# Reading a Binder Interface on a Yippee-Like Protein, Swap by Swap

The target is a yippee-like protein from Pteridaceae, and the binder is an antibody Fv with a heavy and a light chain. Residues are numbered sequentially along each chain as shown, not by an antibody scheme.

Target sequence: MEGPRIYSCSKCRSSIAFHDDIISKAFHGKKGRAYLFADVSGVDIGPKVDRPLLTGLHTVADIKCSNCHELLGWKYLKAYEVSQKYKEGKYILEKATIMKENW

Starting binder: VH: QVQLQESGAELMKPGASVKLSCKTSGYTFTGSLMEWLKQRPGHGLEWVGEIFPAAGYAKYNEKFKGRATFTADTSSNMAYMQLSSLTTEDSAIYYCARTEIGDHPSLDYWGQGTSVTVSS VL: DIVMTQSPSSLSVSAGEKVTLSCKSSQSLLDYFTDINGLAWYQQKPGQAPKLLIYGADFRESGVPDRFTGSGSGTDFTLTISSVQAEDLAVYYCQNARLGSRTFGAGTKLELK

Modelled complex:
């Protein structure tokens, strides 16, 4: 039986994101490689913080698994560089915090 | 395959203007920054500036501000750099290069370069 | 502006030798949130455009031979060629790859004896 390819929280296996929602795999977080997703589910959004990234200033919020509270990545809230605005409203999930499900 | 094809060599007089072109193919032109770089013989690389084709938004190295103008034609996937008030210091090879999409904005594809010679 | 300083300015070696090229930045290039350094290395062979070799200080671009290794963090970076080959004759540039403020080192010219 083929279902959608999903990523789940690596700690508690709660469903987080669809593989088909990946926008880019060319990102990084503290724990290594990260993927930019158009949408995620099952996460709690933390407080806003400003980060001076290599691609300019961004306002982001950390995201945690709603079930087990594991830090999974962050949400881009605002990008101050015009070329970077494609990230706004999108989510980073660190690869080490997620696992493939139904693959 | 990504390709950036630049226009041919230019021989110019001081005080003139030149317009260089960069034809792109093999990727989504509007999704990446296009960078322009200058290299004089025996010298290193100097960033002239960049344009985001989707918005027509350009940034310039202060050294070239007021003399360099970047434009983009998204219907033909063409980027242009115009440089005015030429001096012999502008004699160089000029490159267009694409910024890699992601969080590490390196220049992953380059044109072959356009030689501009300004002689008095 | 972030100043990029490369050394040596030129280097003459025999084929098969290991070479190490230095690049120093006037400010840290480390992104503390991602642990990625905003540093790239480019190779420019005679008569050619520069070619991306290394991004993020130590990630090899696709198609780049294993003999090329980037290392370092913060302000001090190194490009190592483990066994120089004839086709490695080039000028090597490091770059502050931060968006909107690109600065390059002056280059290291690698010559073969």
């Amino acid at each position: 039986m083929e279902g959608p390819r999903i990523y789940s929280c690596s700690k508690c296996r709660s469903s987080i994101a669809f593989h088909d929602d990946i926008i880019s795999k060319a990102f990084h977080g503290k724990k290594g490689r990260a993927y930019l997703f158009a949408d995620v589910s099952g996460v709690d959004i933390g407080p806003k913080v400003d980060r001076p990234l290599l691609t300019g200033l961004h306002t982001v919020a950390d995201i945690k698994c709603s079930n087990c509270h594991e830090l999974l990545g962050w949400k881009y809230l605002k990008a101050y560089e015009v070329s970077q605005k494609y990230k706004e409203g999108k989510y980073i999930l660190e690869k080490a915090t997620i696992m493939k499900e139904n693959w | 395959q990504v390709q950036l094809q630049e226009s041919g060599a230019e021989l110019m007089k001081p005080g003139a203007s030149v317009k260089l072109s960069c034809k792109t193919s093999g990727y989504t032109f509007t999704g990446s920054l296009m960078e322009w770089l200058k290299q004089r013989p025996g010298h290193g690389l100097e960033w002239v500036g960049e344009i985001f084709p989707a918005a027509g938004y350009a940034k310039y190295n202060e050294k070239f501000k007021g003399r360099a103008t970047f434009t983009a034609d998204t219907s033909s996937n063409m980027a242009y750099m115009q440089l005015s008030s030429l001096t012999t210091e502008d004699s160089a090879i000029y490159y267009c290069a694409r910024t890699e999409i992601g969080d590490h904005p390196s220049l992953d594809y380059w044109g072959q370069g356009t030689s501009v010679t300004v002689s008095s | 502006d972030i100043v990029m300083t490369q050394s040596p300015s030129s280097l003459s070696v025999s084929a098969g030798e290991k070479v190490t090229l230095s690049c120093k930045s006037s400010q840290s290039l480390l992104d503390y949130f991602t642990d990625i350094n905003g540093l790239a290395w480019y190779q420019q062979k005679p008569g050619q455009a520069p070619k991306l070799l290394i991004y993020g200080a130590d990630f090899r671009e696709s198609g780049v031979p294993d003999r090329f290794t980037g290392s370092g963090s913060g302000t001090d970076f190194t490009l190592t060629i483990s066994s120089v080959q004839a086709e490695d004759l080039a000028v090597y540039y490091c770059q502050n790859a931060r968006l909107g403020s690109r600065t390059f080192g002056a280059g290291t010219k690698l010559e073969l004896k």

Every structure here is a computed model, and whether a swap helps, hurts or leaves binding alone was also judged by computation, not measured.

## The heavy chain against the target's helix

The first variant is heavy L33H. L33 sits in CDR-H1, where its greasy side chain rests against S83 on a target helix. Binding of this binder to the target, given L33H, is predicted to drop. The new histidine only grazes S83. A polar ring probably makes a poorer packing surface here than leucine. The parent stays as it was.

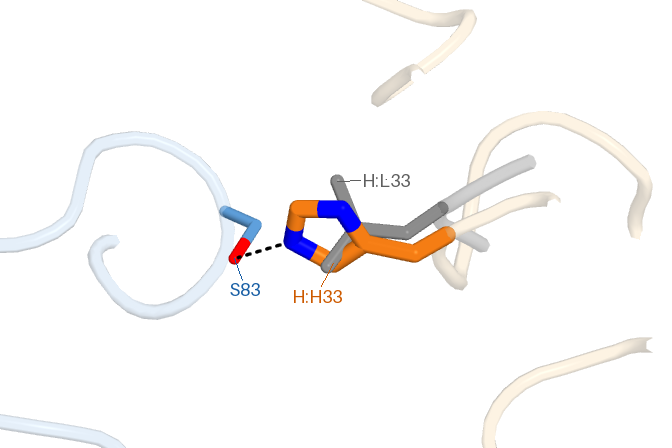
Heavy L33H beside target S83, with the old side chain in gray, the new one in orange and the target in blue. Each close-up shows one of several predicted models, with close polar atoms joined by dashes; the text follows the consensus of the predictions, so the two can differ.

The next variant pairs heavy F52I in CDR-H2 with light D35Y in CDR-L1. F52 lies against target V82 and S83, while D35 packs against target K30 and forms a salt bridge with it. The double variant is predicted to engage the target less strongly than the parent did. I52 still reaches V82 and S83, and Y35 still touches K30, but the salt bridge is gone, since tyrosine carries no negative charge to offer the lysine. The swaps came together, so neither can be blamed alone. Both are dropped.

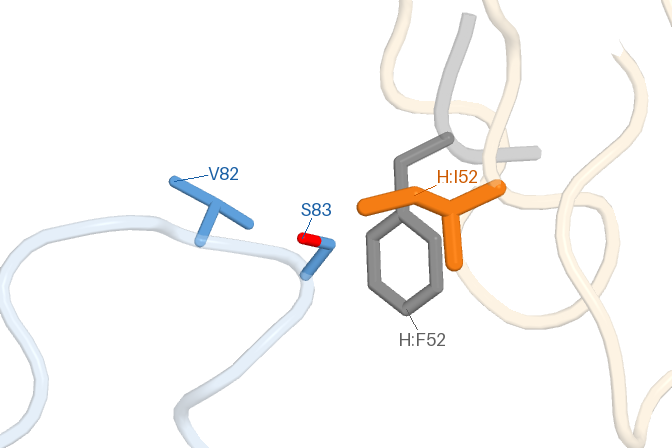
Heavy F52I beside target V82 and S83.

## The tip of CDR-H3

Heavy I101P and H104T come as a pair in CDR-H3. In the parent, I101 brushes target A26 and Y86, and H104 brushes A26 and H28. I101P plus H104T vs. the parent: predicted stronger. Both become part of the new parent. The direct contacts stay slight: P101 grazes A26, and T104 grazes H28 and L54. Neighboring heavy P105 now packs on L54 as well. Proline's rigidity may help hold the loop in shape, but the contacts don't settle it, and credit can't be divided between the two.

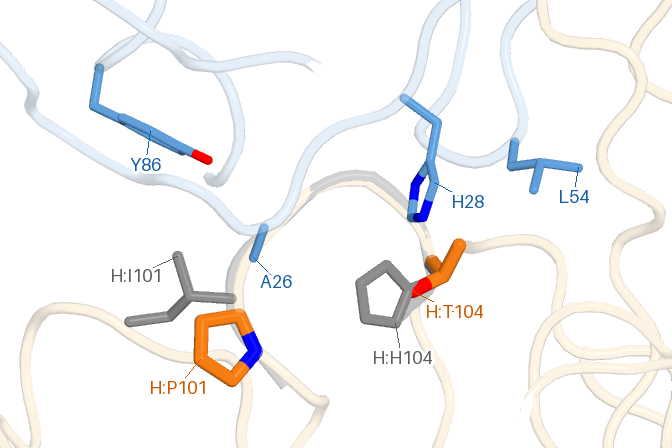
Heavy I101P and H104T near target A26, H28, L54 and Y86.

Next come heavy A55Y in CDR-H2 and heavy D103Y in CDR-H3. A55 barely meets target V82. D103 does much more: it pairs backbone to backbone with A26, packs on F27 and H28, and its side chain hydrogen-bonds to both the backbone and the side chain of H28. The predicted binding call for this pair against the target is a large loss, and the parent is kept. Y55 gains packing on V82, and Y103 keeps the A26 pairing while leaning on F27, L53 and L54. Its bonds to H28 disappear, which may matter more than the added surface, though the two swaps can't be separated.

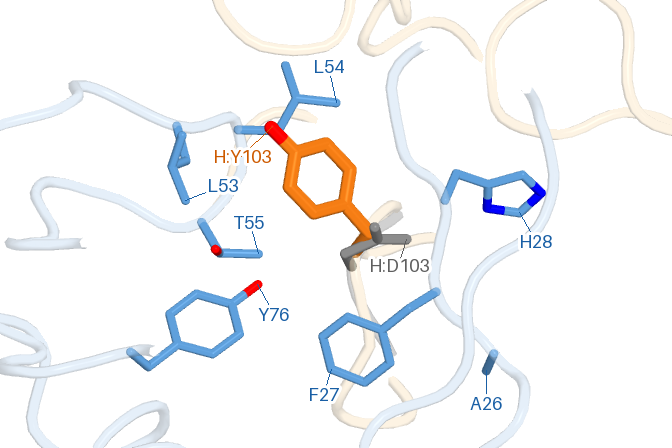
Heavy D103Y near target A26, F27, H28, L53 and L54.

The same position is then changed alone, with heavy D103N. D103 still makes the H28 and A26 bonds just described. The log entry for D103N reads: binder likely tighter than the parent, by prediction. N103 is carried forward. Its own contacts actually thin out, to packing on F27 and a side-chain hydrogen bond to the backbone of H28. On the light chain, F33 now reaches V60 and W74, while D35 loses its salt bridge with K30. The contact list doesn't clearly explain the gain; one possibility is that a neutral side chain that can still hydrogen-bond suits this spot better than a charged one.

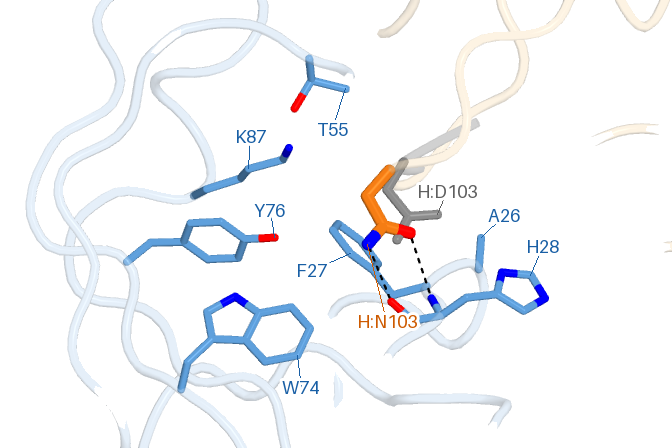
Heavy D103N near target A26, F27, H28 and K87.

## Around the light chain's first loop, and back to the helix

Light G38L changes a glycine in CDR-L1 that only skims target L54. If G38L is introduced into the binder, binding to the target is predicted to weaken greatly, so glycine stays. L38 does pack on L54, and a few heavy-chain contacts appear. But light D31 loses L53, light T34 loses W74 and heavy P105 loses L54. The likely reason is bulk: a large side chain where there was none may push its neighbors out of place.

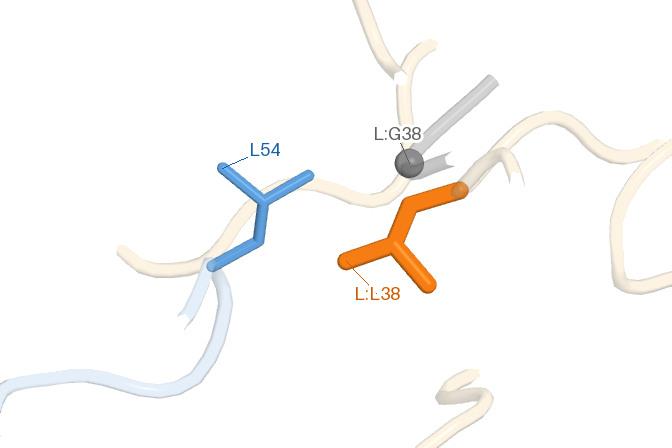
Light G38L beside target L54.

Heavy F52Y and G102M are tried together. F52 packs on target V82 and S83, as before, and G102 in CDR-H3 lightly touches several residues, including A26, F27 and Y86. Binding of this binder to the target, given both swaps, is predicted to stay level, and the parent is unchanged. Y52 keeps both helix contacts, as a similar aromatic ring plausibly would, and M102 packs on A26 and F27. That extra packing brings no predicted benefit overall.

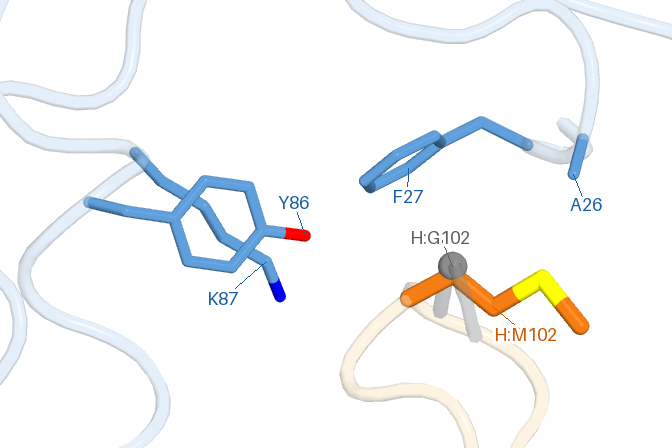
Heavy G102M near target A26, F27, Y86 and K87.

Heavy L33P returns to the CDR-H1 residue that rests on target S83. The L33P variant is predicted to engage the target as strongly as the parent did, and the parent keeps its leucine. P33 still packs on S83, and light R98 gains a side-chain hydrogen bond to the backbone of L53. Proline is also nonpolar, which may be why it holds the contact that histidine mostly lost.

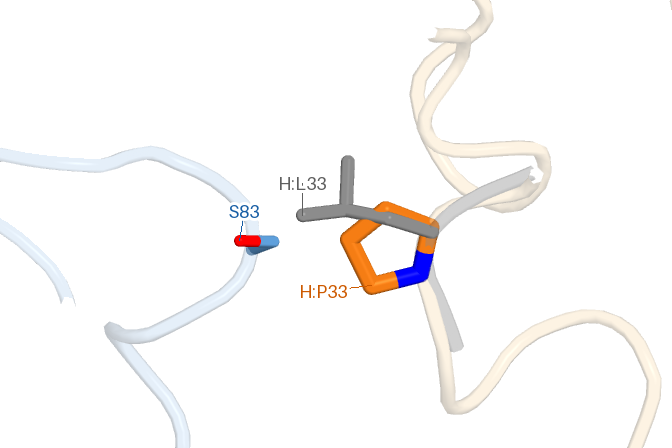
Heavy L33P beside target S83.

Heavy F52H is paired with light L99S in CDR-L3. F52 packs on target V82 and S83; L99 pairs backbone to backbone with L54 and packs on T55 and Q84. F52H plus L99S vs. the parent: predicted weaker. Neither is kept. H52 holds S83 but loses V82. S99 keeps its L54 pairing and T55 but loses Q84. Both new side chains are more polar than the old ones, a plausible cost at greasy contacts, though the blame can't be divided.

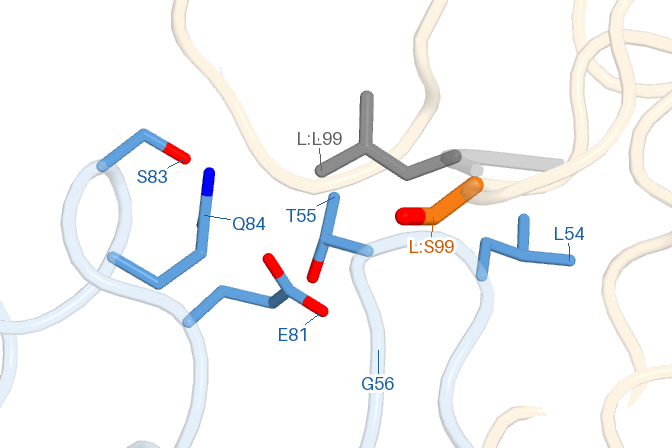
Light L99S near target L54, T55, S83 and Q84.

## Where CDR-H3 meets L54 and T55

Heavy T104S and P105F change two neighbors in CDR-H3. T104 just grazes target H28, while P105 packs on L54 and T55. The predicted binding call for the pair against the target is a loss, and the parent stands. S104 now only skims L54, and F105 keeps T55 but not L54, despite its larger ring. Phenylalanine's size may fit poorly here, but the pairing leaves that open.

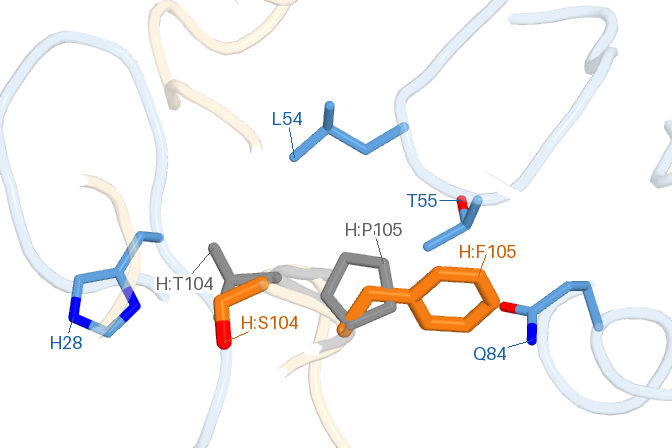
Heavy T104S and P105F near target H28, L54, T55 and Q84.

Heavy P105L tests that second position alone, starting again from P105 on target L54 and T55. The log entry for P105L: binder likely on par with the parent, by prediction. The swap isn't carried forward. L105 also gives up L54 and keeps T55, so losing the L54 contact need not be costly by itself. Leucine is nonpolar like proline, which may be enough at this spot.

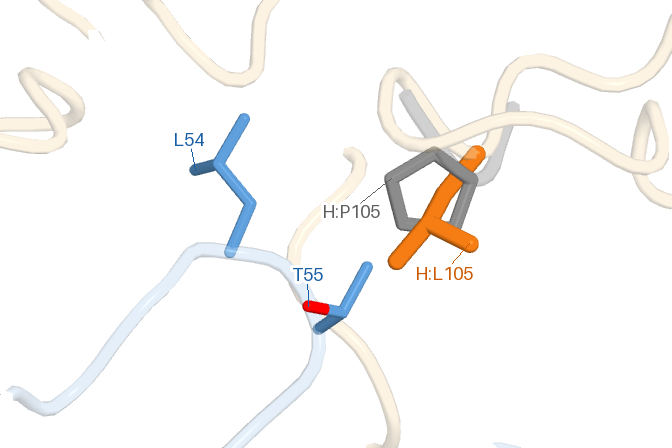
Heavy P105L beside target L54 and T55.

## CDR-L1 and the center of CDR-H3

Light D35E lengthens an acidic residue that, in the current parent, packs on target K30 without a salt bridge. If D35E is introduced into the binder, binding to the target is predicted to stay about the same, so D35 remains. E35 packs on K30 and forms the salt bridge, as opposite charges readily do, yet this restored pairing yields no predicted gain.

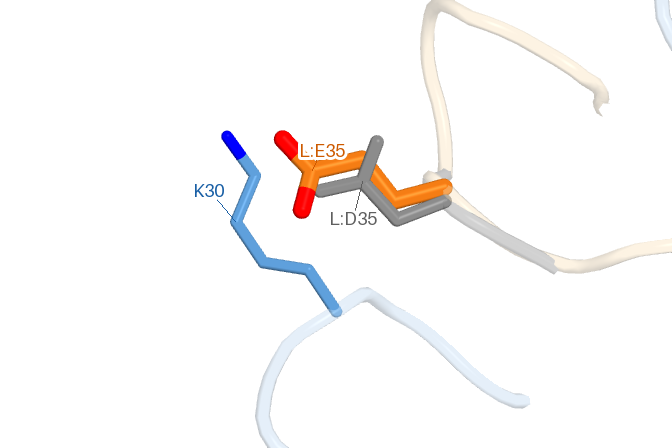
Light D35E beside target K30.

Heavy L33W and N103R come together. L33 packs on target S83; N103 packs on F27 and bonds through its side chain to the backbone of H28. Binding of this binder to the target, given both swaps, is predicted to drop sharply, and the parent is retained. The model can't place either new side chain reliably, so there are no contacts to interpret. Both are much bulkier than what they replace, which may be the trouble.

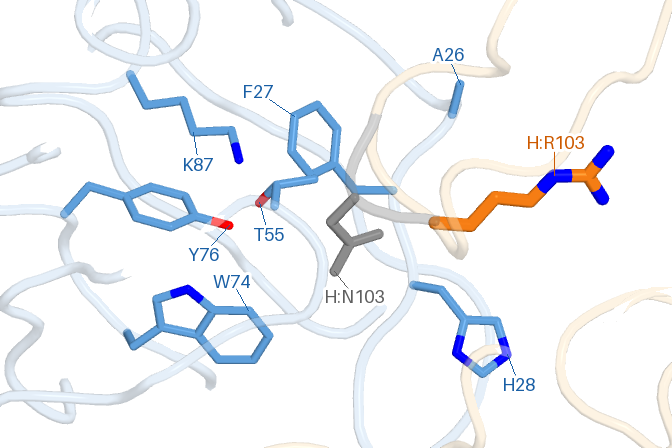
Heavy N103R near target A26, F27, H28, W74 and K87.

Next, heavy N103L joins light F33Y. N103 makes the F27 and H28 contacts above, and F33 in CDR-L1 packs on target R51, L53, V60 and W74. The double variant is predicted to engage the target far less strongly than the parent did, and neither swap stays. Y33 keeps all four packing contacts and adds a hydrogen bond to D62. L103 packs on H28 but has no polar group to bond with its backbone. That loss is a plausible cause, though F33Y can't be cleared.

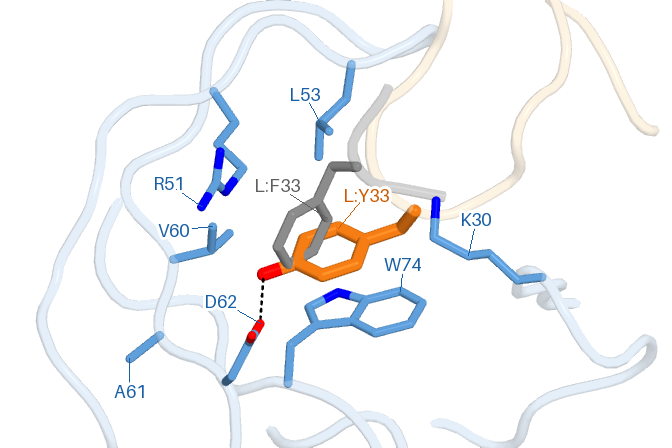
Light F33Y near target K30, R51, L53, V60, D62 and W74.

Light F33I and T34N change adjacent CDR-L1 residues. F33 has the four contacts just listed; T34 pairs backbone to backbone with target K30 and packs on W74. F33I plus T34N vs. the parent: predicted much weaker. The parent keeps both residues. N34 preserves its contacts, but I33 holds only R51 and L53, and light D31 loses a hydrogen bond to the backbone of L54. The smaller, non-aromatic isoleucine probably fills less of the space beside V60 and W74.

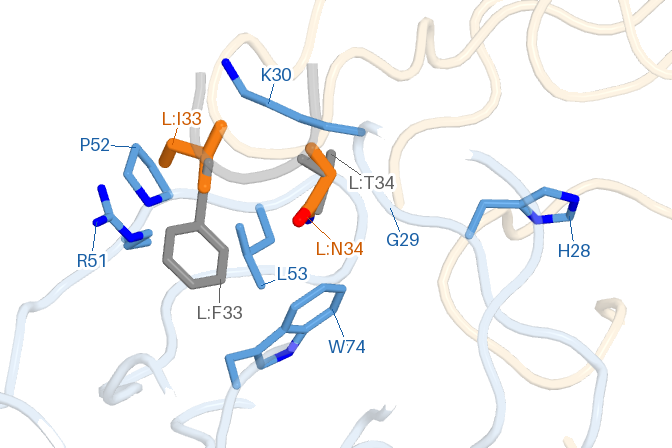
Light F33I and T34N near target K30, R51, L53 and W74.

## CDR-H3 beside A26, F27 and Y86

Heavy G102T is paired with light D31E. G102 touches target A26, F27 and Y86 only lightly, while D31 packs on L53 and L54 and bonds through its side chain to the backbone of L54. The predicted binding call for this pair against the target is a gain, and both swaps join the parent. T102 packs on A26 and F27, and E31 keeps every contact D31 had. Nearby, heavy P101 settles on Y86 and T104 on H28. Threonine's added side chain may help, but M102 made similar contacts without a predicted gain, so contacts alone don't explain the result, and the credit is shared.

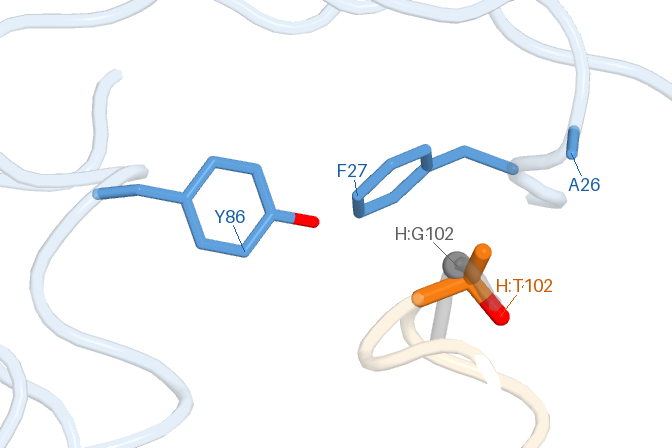
Heavy G102T near target A26, F27 and Y86.

Heavy P101W and N103H follow. P101 packs on target Y86 and bonds to it through its backbone; N103 packs on F27 and bonds to the backbone of H28. The log entry for the pair: binder likely much looser than the parent, by prediction. Neither is adopted. W101 spreads over S83, Q84 and Y86 and hydrogen-bonds to Y86, while H103 packs on F27 and H28 without N103's hydrogen bond. Light F33 also loses V60 and W74. Tryptophan's bulk may disturb the fit, though the two effects can't be separated.

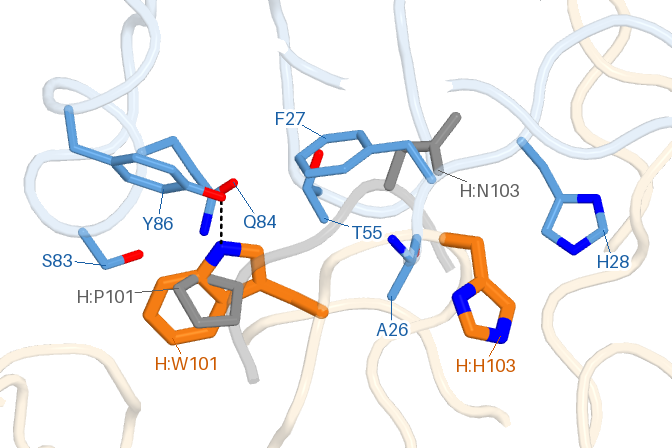
Heavy P101W and N103H near target F27, H28, S83, Q84 and Y86.

## The design that stands

The best design carries heavy I101P, G102T, D103N and H104T, plus light D31E. It is predicted to bind far better than the start.

Final binder: VH: QVQLQESGAELMKPGASVKLSCKTSGYTFTGSLMEWLKQRPGHGLEWVGEIFPAAGYAKYNEKFKGRATFTADTSSNMAYMQLSSLTTEDSAIYYCARTEPTNTPSLDYWGQGTSVTVSS VL: DIVMTQSPSSLSVSAGEKVTLSCKSSQSLLEYFTDINGLAWYQQKPGQAPKLLIYGADFRESGVPDRFTGSGSGTDFTLTISSVQAEDLAVYYCQNARLGSRTFGAGTKLELK

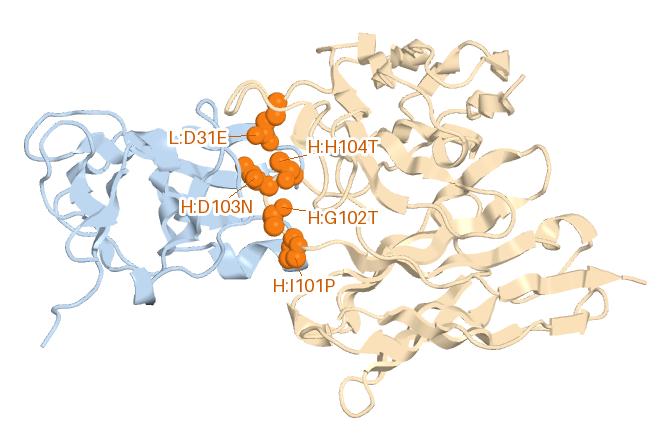
The whole modelled complex, with the target in pale blue, the binder in pale orange and the side chains that differ from the start as orange spheres.

## What this target wants from a binder

The predictions favor a CDR-H3 tip with a small, neutral, polar residue at heavy 103, where asparagine bonds to the backbone of target H28. Tyrosine, arginine, leucine and histidine there all appeared in heavily losing pairs. Beside it, proline at 101 and threonines at 102 and 104 belong to winning combinations, though none was isolated. Position 105 seems to accept proline or leucine; phenylalanine is doubtful.

Facing the helix, heavy 33 favors a compact nonpolar residue: leucine and proline rank alike, while histidine alone costs binding. Heavy 52 seems to want a phenylalanine or tyrosine ring against V82 and S83, with isoleucine and histidine seen only in losing pairs. The heavy K59 salt bridge with target E81 was never tested.

On the light chain, phenylalanine at 33 fills the space by R51, L53, V60 and W74, and both alternatives sat in heavily losing pairs. Glycine at 38 is the clearest warning against added bulk. An acid at 35 suits K30, with aspartate and glutamate level, and an acid at 31 reaches the backbone of L54. Leucine at 99 looks worth keeping, with some doubt.

The broader lesson is that more contact isn't always better. Several swaps that added packing or a hydrogen bond were still predicted to lose, so a new side chain has to fit without costing its neighbors theirs.